User: How can a small protein grip a surface where aromatic rings, polar side chains and exposed backbone lie side by side? The target is UPF0102 protein COMX_03425 from Commensalibacter.

Target sequence: MKNSNQKLGMFAYHKGLSAENIVANYLIKQQWNILHKRFHNPYGEIDLIAKKENLLLFVEVKARKKMNDALAAISLHQQKRLLKAASYYLEYHYPEIENVRFDLIAIDQLGQIEHFENIILTEN

Starting minibinder: MDLLDDLGDDGIKQLLEDLRIEVSFLREQTLSNEEKLEELRSIARRLARLMKHKGYSDEEIEAVLEKAEKIKTPDDLIAYVSRELDAFERRIR

Backbone model:
Amino acid sequence: MKNSNQKLGMFAYHKGLSAENIVANYLIKQQWNILHKRFHNPYGEIDLIAKKENLLLFVEVKARKKMNDALAAISLHQQKRLLKAASYYLEYHYPEIENVRFDLIAIDQLGQIEHFENIILTEN
Amino acid sequence: MDLLDDLGDDGIKQLLEDLRIEVSFLREQTLSNEEKLEELRSIARRLARLMKHKGYSDEEIEAVLEKAEKIKTPDDLIAYVSRELDAFERRIR
């Protein structure tokens, strides 16, 4: 039962909608509080917003065939959009927070995760 | 100097929905009781900002914040915050 359902579920996981769920569960095991999945505001979308103590984390999730592809995954344009969407969230929800970080988390077809911390330089 | 002054009613409703989503995720997470309580109290304080912007009295706002601090069980605080979010939504229609 478990193996056959997990094999089909793993293909669905890697095909899109579930990548954020896999990454969210990874972060929960690392003791992050998930605040939002697929957060949307006037400036764009953020795949995950998480918080641990006084640190807010904005996460880009990338589903890739191979991990090397993930290292090239976030363009300057995508970084600017992510920064603007995050600034909107911070301005209205956490205007006094001191610690903010932007991470990329890649997941491949086998469900393997690679976590790249602090991928965008911030001035906060 | 309240940043909320720049939002219309639709913007306030969006911020309210953001808070509902955060409560929903907390309900299902395996965080410690202390972590859940801290996050729920943060949600209550952010609701209090919306309440102040929409003209609630200081007494009404203080009552919500004081109750949020007194509740020590995450499930009870989730229920309380959810009721206050619903009440706020009904008042601002």

Model: It has to cover the rings while giving hydrogen-bond partners to the polar groups it takes out of water. Here the binder's second helix lies across the target's strand residues Leu35 and His36 and helical residues Tyr89, Tyr92 and His93, with the first and third helices adding contacts. All structures and binding effects discussed are computed, not measured. Each mutant is compared with its parent, the best design up to that point.

User: What does Leu3→Asn do in the binder's first helix?

Model: Leu3 rests against target Glu91 and Tyr92. Computed binding goes down, and the mutant cannot be placed reliably. A polar amide may be a poor substitute for hydrocarbon here.

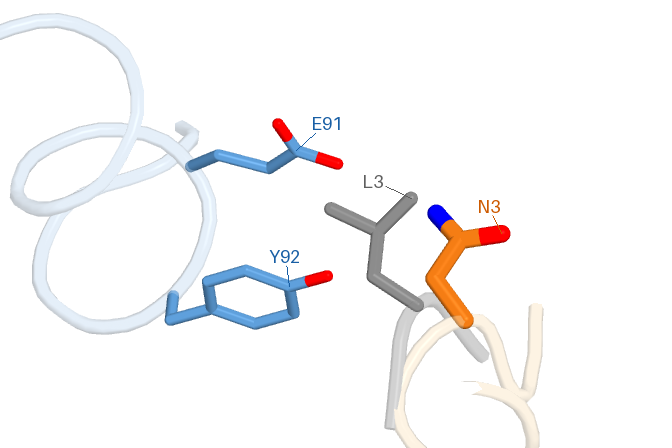
Leu3→Asn overlaid on the parent's pose near target Glu91 and Tyr92, with the old side chain gray, the new one orange and target residues blue. Dashes in these pictures mark polar contacts in a single prediction; a bond that most other predictions lack is treated as absent in the text.

User: And Phe25→Gln?

Model: Phe25, in the second helix, covers target Leu35, His36 and Lys37. The mutation is predicted to diminish binding. No dependable pose emerges, but flexible glutamine may fit this strand less well than the ring does.

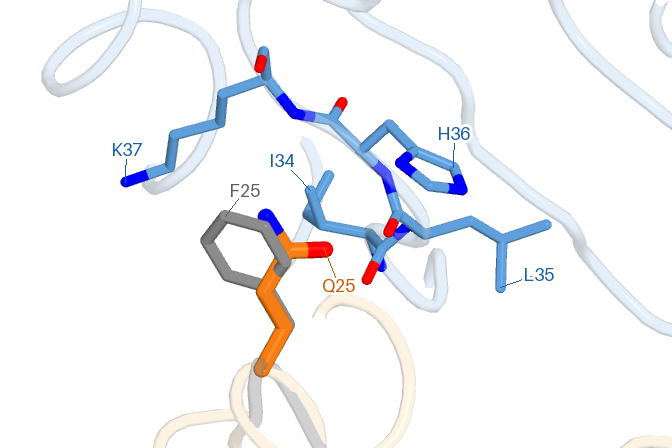
Phe25→Gln overlaid near target Leu35, His36 and Lys37.

User: What about Leu15→Ala/Leu19→Met/Glu22→Arg?

Model: All lie in the second helix. Both leucines touch target His93, Leu15 also meets target Tyr92, and Glu22 hydrogen-bonds to target His36 and Tyr89. The combination is computed to be unfavorable, with an uncertain pose. Lost packing or the reversed charge could be responsible.

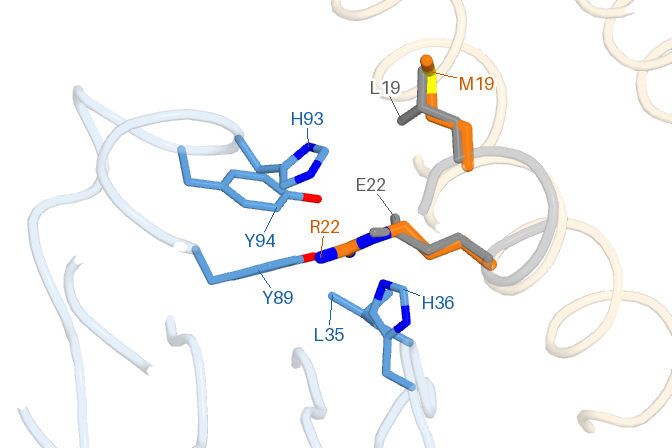
Glu22→Arg and Leu19→Met overlaid near target His36, Tyr89 and His93.

User: How does Glu35→Arg fare?

Model: Glu35, in the third helix, has no lasting target contact. Computed binding goes up sharply, and this mutant becomes the parent. Arg35 only grazes target Gln31, Asn33 and Lys51, while binder Leu3 loses contact with target Tyr92. These contacts do not explain so large a gain, though arginine's reach and hydrogen-bond donors may suit the nearby amides.

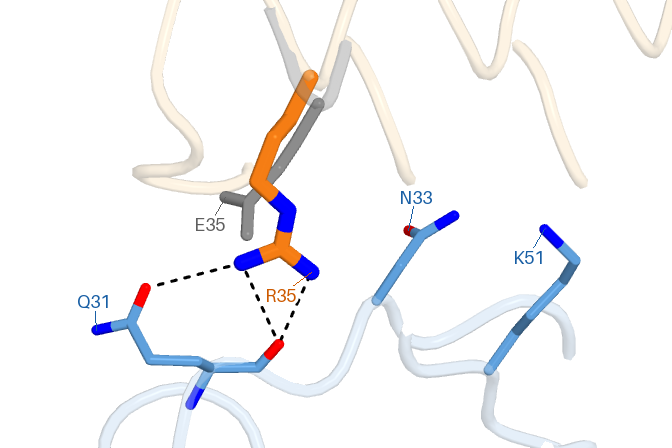
Glu35→Arg beside target Gln31, Asn33 and Lys51.

User: What happens with Glu22→Trp?

Model: Besides bonding to target His36 and Tyr89, Glu22 lies against target Leu35. Computed binding drops steeply, and no reliable placement is found. The bulky indole probably does not fit between the target's strand and helix.

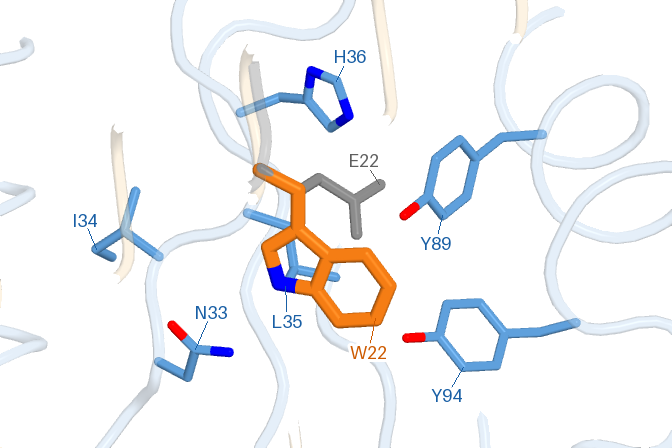
Glu22→Trp overlaid near target Leu35, His36 and Tyr89.

User: And Leu3→Ala?

Model: In this parent, Leu3 touches just target Glu91. Computed binding is essentially unchanged, so the parent stays. Ala3 meets target Glu91 and Tyr92, while binder Asp18 and Arg35 settle against target Phe39 and Gln31, respectively. A methyl group appears sufficient here.

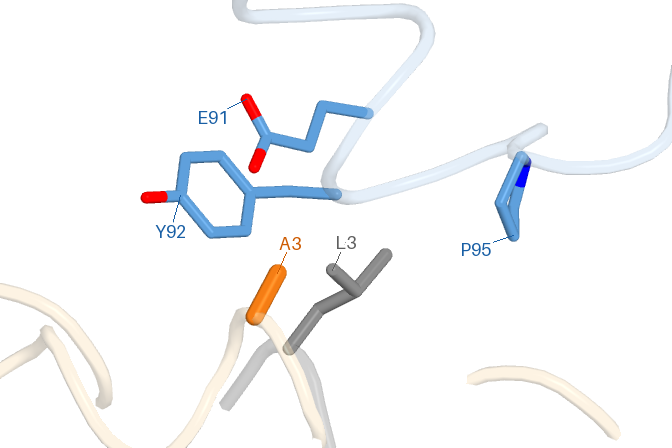
Leu3→Ala beside target Glu91, Tyr92 and Pro95.

User: What does Leu7→Val do?

Model: Leu7 reaches from a loop to target Tyr92. The change is computed to be unfavorable. Valine still touches that ring, so the cause is unclear; its shorter, branched side chain may fit less snugly.

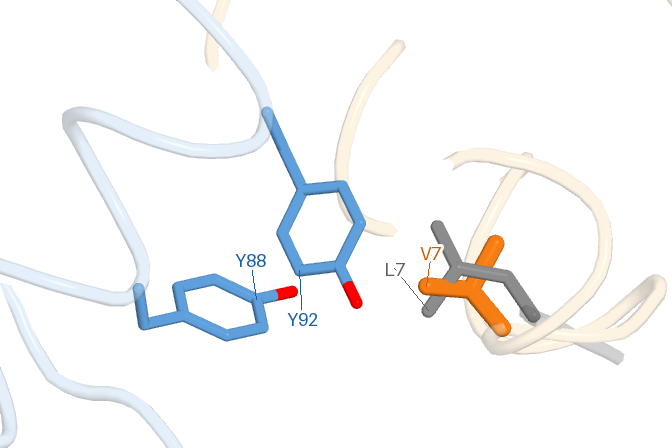
Leu7→Val beside target Tyr88 and Tyr92.

User: How about Phe25→Ile?

Model: The phenyl ring spans target Leu35, His36 and Lys37. Isoleucine is predicted to boost binding and is carried forward. It sits against target Ile34 and His36. Elsewhere, binder Leu15 reaches target Tyr88, binder Asp18 trades packing for a backbone hydrogen bond with target His36, and binder Glu39 replaces Gln29 in bonding to target Asn33. A more compact side chain may let the helix settle differently.

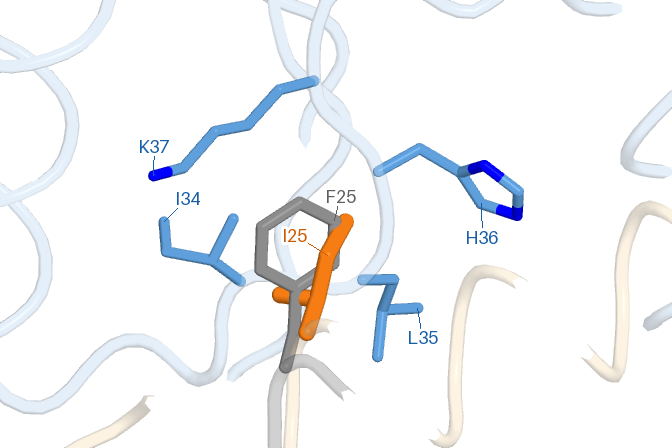
Phe25→Ile beside target Ile34, Leu35, His36 and Lys37.

User: What about Leu31→Tyr?

Model: Leu31, in the loop after the second helix, leans on target Asn33. The mutation is computed to be highly unfavorable and leaves the pose unresolved. This corner may lack room for a rigid ring.

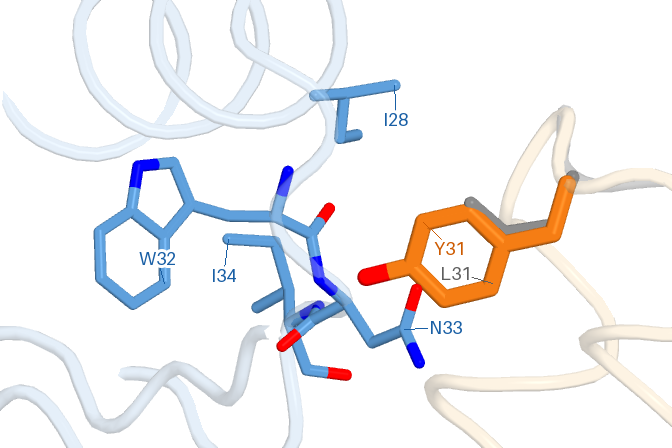
Leu31→Tyr overlaid near target Ile28, Trp32 and Asn33.

User: And the binder's Asn33→Asp/Ser42→Asp/Lys67→Arg?

Model: Only Ser42, in the third helix, has a steady contact, a hydrogen bond to target Tyr94. Computed binding goes down a long way. Asp42 keeps that bond and adds packing, and the other two still make no steady contact. Binder Leu15 loses target Tyr88, and binder Asp18 loses its backbone bond with target His36. No single mutation can be blamed.

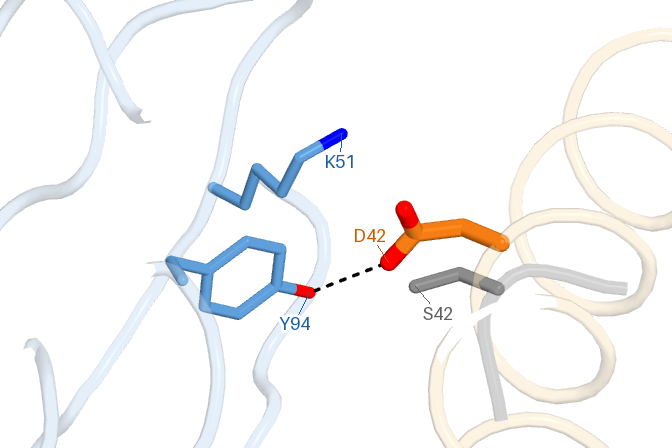
Ser42→Asp beside target Lys51 and Tyr94.

User: What comes of Leu4→Arg/Arg35→Leu/Arg46→Met?

Model: Leu4 brushes target Tyr92, Arg35 now hydrogen-bonds to target Asn33, and Arg46 both lies against and bonds to target His93 and Tyr94. The set is predicted to diminish binding greatly, with no trustworthy pose. Removing the hydrogen-bond donors of two arginines is a plausible cause, though the effects cannot be separated.

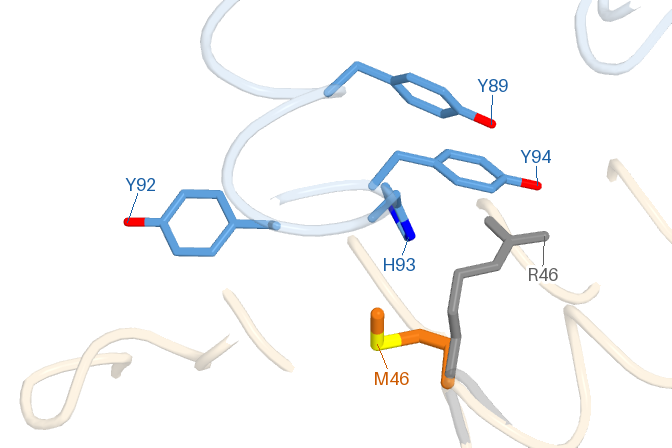
Arg46→Met overlaid near target Tyr89, His93 and Tyr94.

User: What about the binder's Lys52→Arg?

Model: This third-helix lysine makes no persistent target contact. Computed binding falls sharply. Arginine makes none either; binder Asp18 swaps its backbone bond with target His36 for packing, and binder Gln29 comes against target Asn33. Those distant shifts leave the size of the loss unexplained.

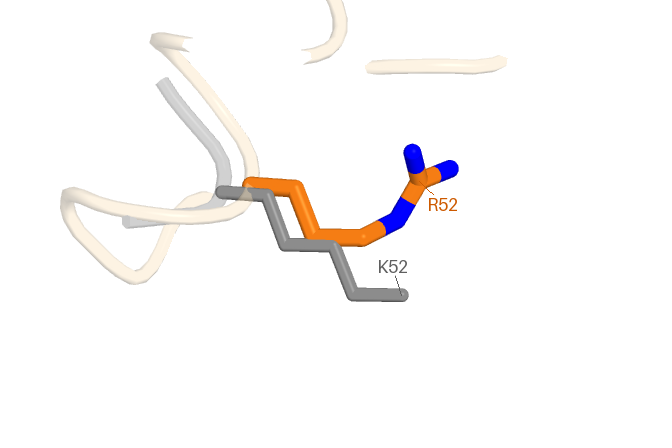
Lys52→Arg, with no target residue close enough to draw.

User: How does Leu3→Asp/Ile25→Leu/Arg46→Gly fare?

Model: Leu3 touches target Glu91 and Tyr92, Ile25 touches target Ile34 and His36, and Arg46 engages target His93 and Tyr94. This mutant is computed to be very unfavorable and has no clear placement. Aspartate may repel target Glu91, while glycine removes a bonding side chain and can loosen a helix, but neither effect is isolated.

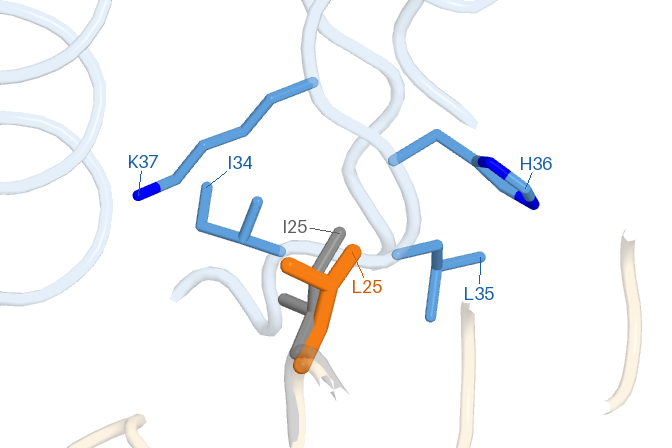
Ile25→Leu overlaid near target Ile34, Leu35 and His36.

User: And Arg35→Asn?

Model: Arg35 hydrogen-bonds to target Asn33. Computed binding goes down. The new side chain only skims that residue, suggesting that arginine's length, and perhaps its charge, is useful.

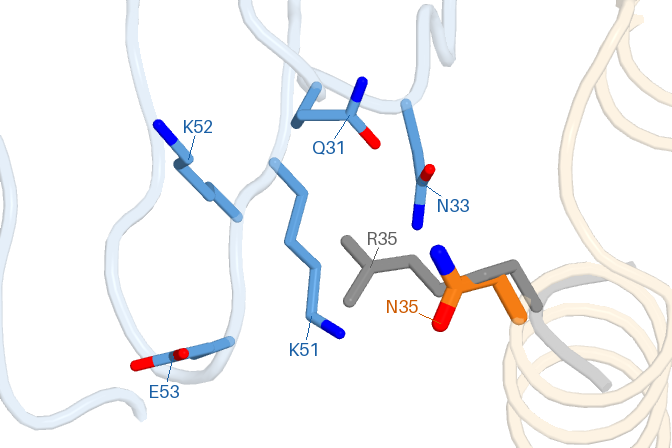
Arg35→Asn beside target Gln31, Asn33 and Lys51.

User: What does Asp18→Gln/Thr30→Arg/Glu39→Gln do?

Model: Asp18 bonds with target His36 and His93, and Thr30 grazes target Ile28. Glu39 bonds to target Asn33 and forms a salt bridge with target Lys51. Together the mutations are predicted to diminish binding severely, and the pose is undetermined. Losing two carboxylates, including the salt bridge, may matter, as may the bulkier loop residue.

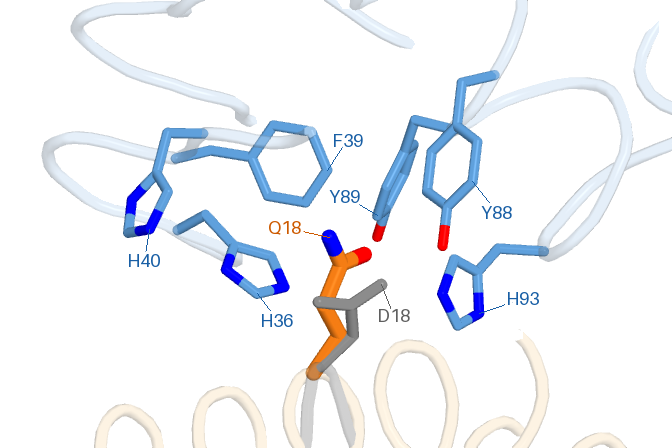
Asp18→Gln overlaid near target His36, Phe39 and His93.

User: What about Leu3→Ala/Ile25→Asn/Ser42→Asp?

Model: Leu3 meets target Glu91 and Tyr92, Ile25 meets target Ile34 and His36, and Ser42 bonds to target Tyr94. Computed binding goes up, and all three pass into the parent.

Ala3 retains both contacts, Asn25 hydrogen-bonds to the backbone of target Leu35, and Asp42 both bonds to and lies against target Tyr94. Binder Gln29 regains its bond to target Asn33 and binder Leu31 reaches target Gln31, although the contact with target Tyr88 and the backbone bond with target His36 disappear. A short amide pairing with exposed backbone could explain the gain, but the credit belongs to the set.

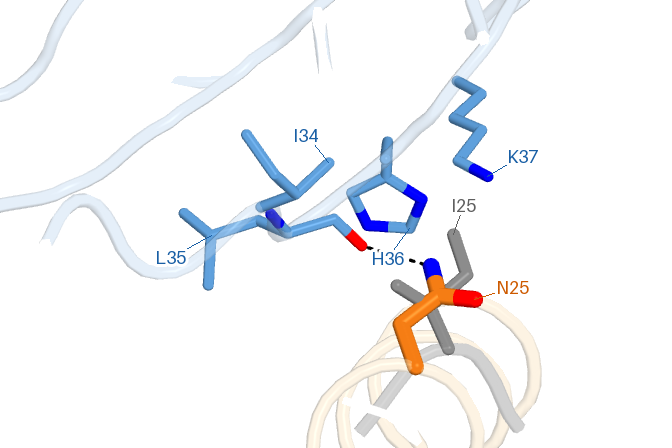
Ile25→Asn beside target Ile34, Leu35 and His36.

User: How about Glu22→Gln?

Model: Glu22 still rests on target Leu35 and His36 and bonds to target His36 and Tyr89. The amide is computed to be unfavorable. It keeps those contacts, but binder Leu19 loses target His93, and binder Arg46 loses its bonds to target Tyr89 and His93. The substitution may unsettle the neighboring network.

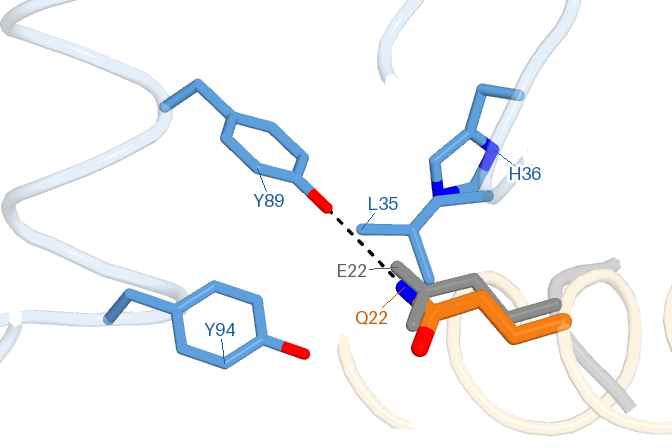
Glu22→Gln beside target Leu35, His36 and Tyr89.

User: And Glu22→Met?

Model: This replaces the same glutamate bridging target His36 and Tyr89. Computed binding holds about level, and the parent is retained. Met22 lies against target Leu35 and His36 without the hydrogen bonds. Binder Arg46 loses its bond to target Tyr89 but gains one to target His93's backbone, plus a salt bridge with target Glu96. Nonpolar packing and these new partners may compensate, so a charge here seems dispensable.

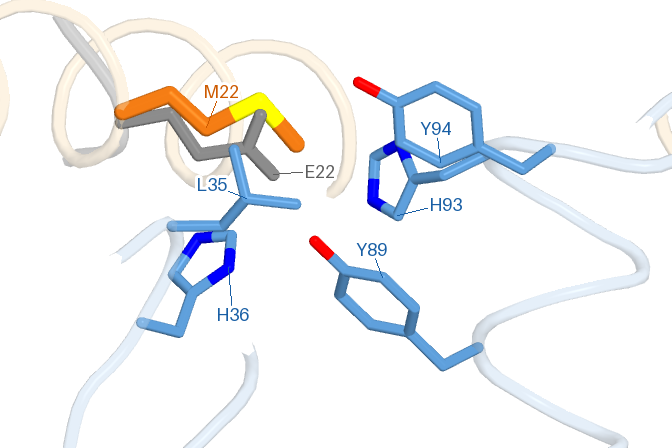
Glu22→Met beside target Leu35, His36, Tyr89 and His93.

User: What does Met1→Ser do?

Model: Met1, at the binder's tip, has no steady target contact. Computed binding stays about the same, and the mutation is not kept. Serine also finds no partner, as expected outside the interface.

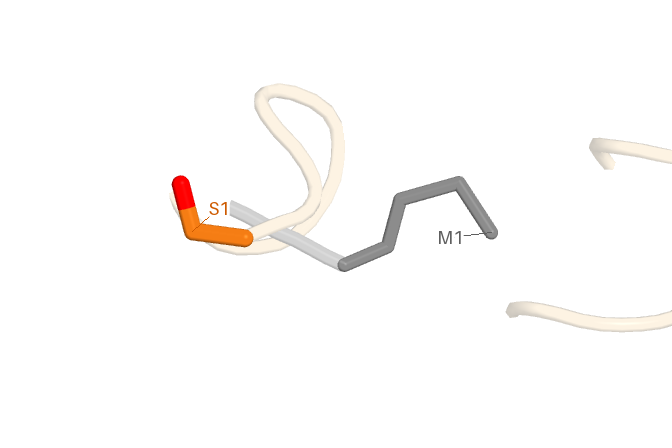
Met1→Ser, with the parent laid onto the mutant's pose and no target residue close enough to draw.

User: Which design comes out best overall?

Model: The one carrying Leu3→Ala/Phe25→Asn/Glu35→Arg/Ser42→Asp. Its computed binding is far above the start's, and its interface is predicted with confidence.

Final sequence: MDALDDLGDDGIKQLLEDLRIEVSNLREQTLSNERKLEELRDIARRLARLMKHKGYSDEEIEAVLEKAEKIKTPDDLIAYVSRELDAFERRIR

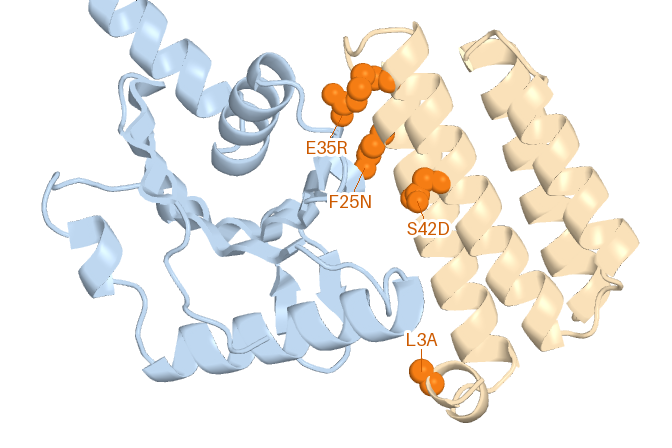
The final complex, with the target pale blue, the binder pale orange and side chains that differ from the start as orange spheres.

User: So what does this target want from a binder?

Model: The predictions favor nonpolar cover for target Tyr92 and His93, supplied by binder Leu7, Leu15 and Leu19, with alanine or leucine at position 3. In the center, binder Asp18, Glu22, Asp42 and Arg46 hydrogen-bond to the target's histidines and tyrosines, although methionine also serves at 22, and the other three change only in combinations.

Along the target's strand, they favor a compact residue at binder position 25: isoleucine for packing or, with its accompanying mutations, asparagine for backbone bonding. Binder Gln29 and Leu31 flank target Asn33, binder Glu39 pairs with target Lys51, and long, positive arginine is preferred at binder position 35.

In the binder, the predictions argue against large rings at 22 and 31, glutamine at 22 or 25, asparagine at 3 or 35, and valine at 7. Even a conservative change outside the interface, such as Lys52→Arg, can carry a large predicted cost.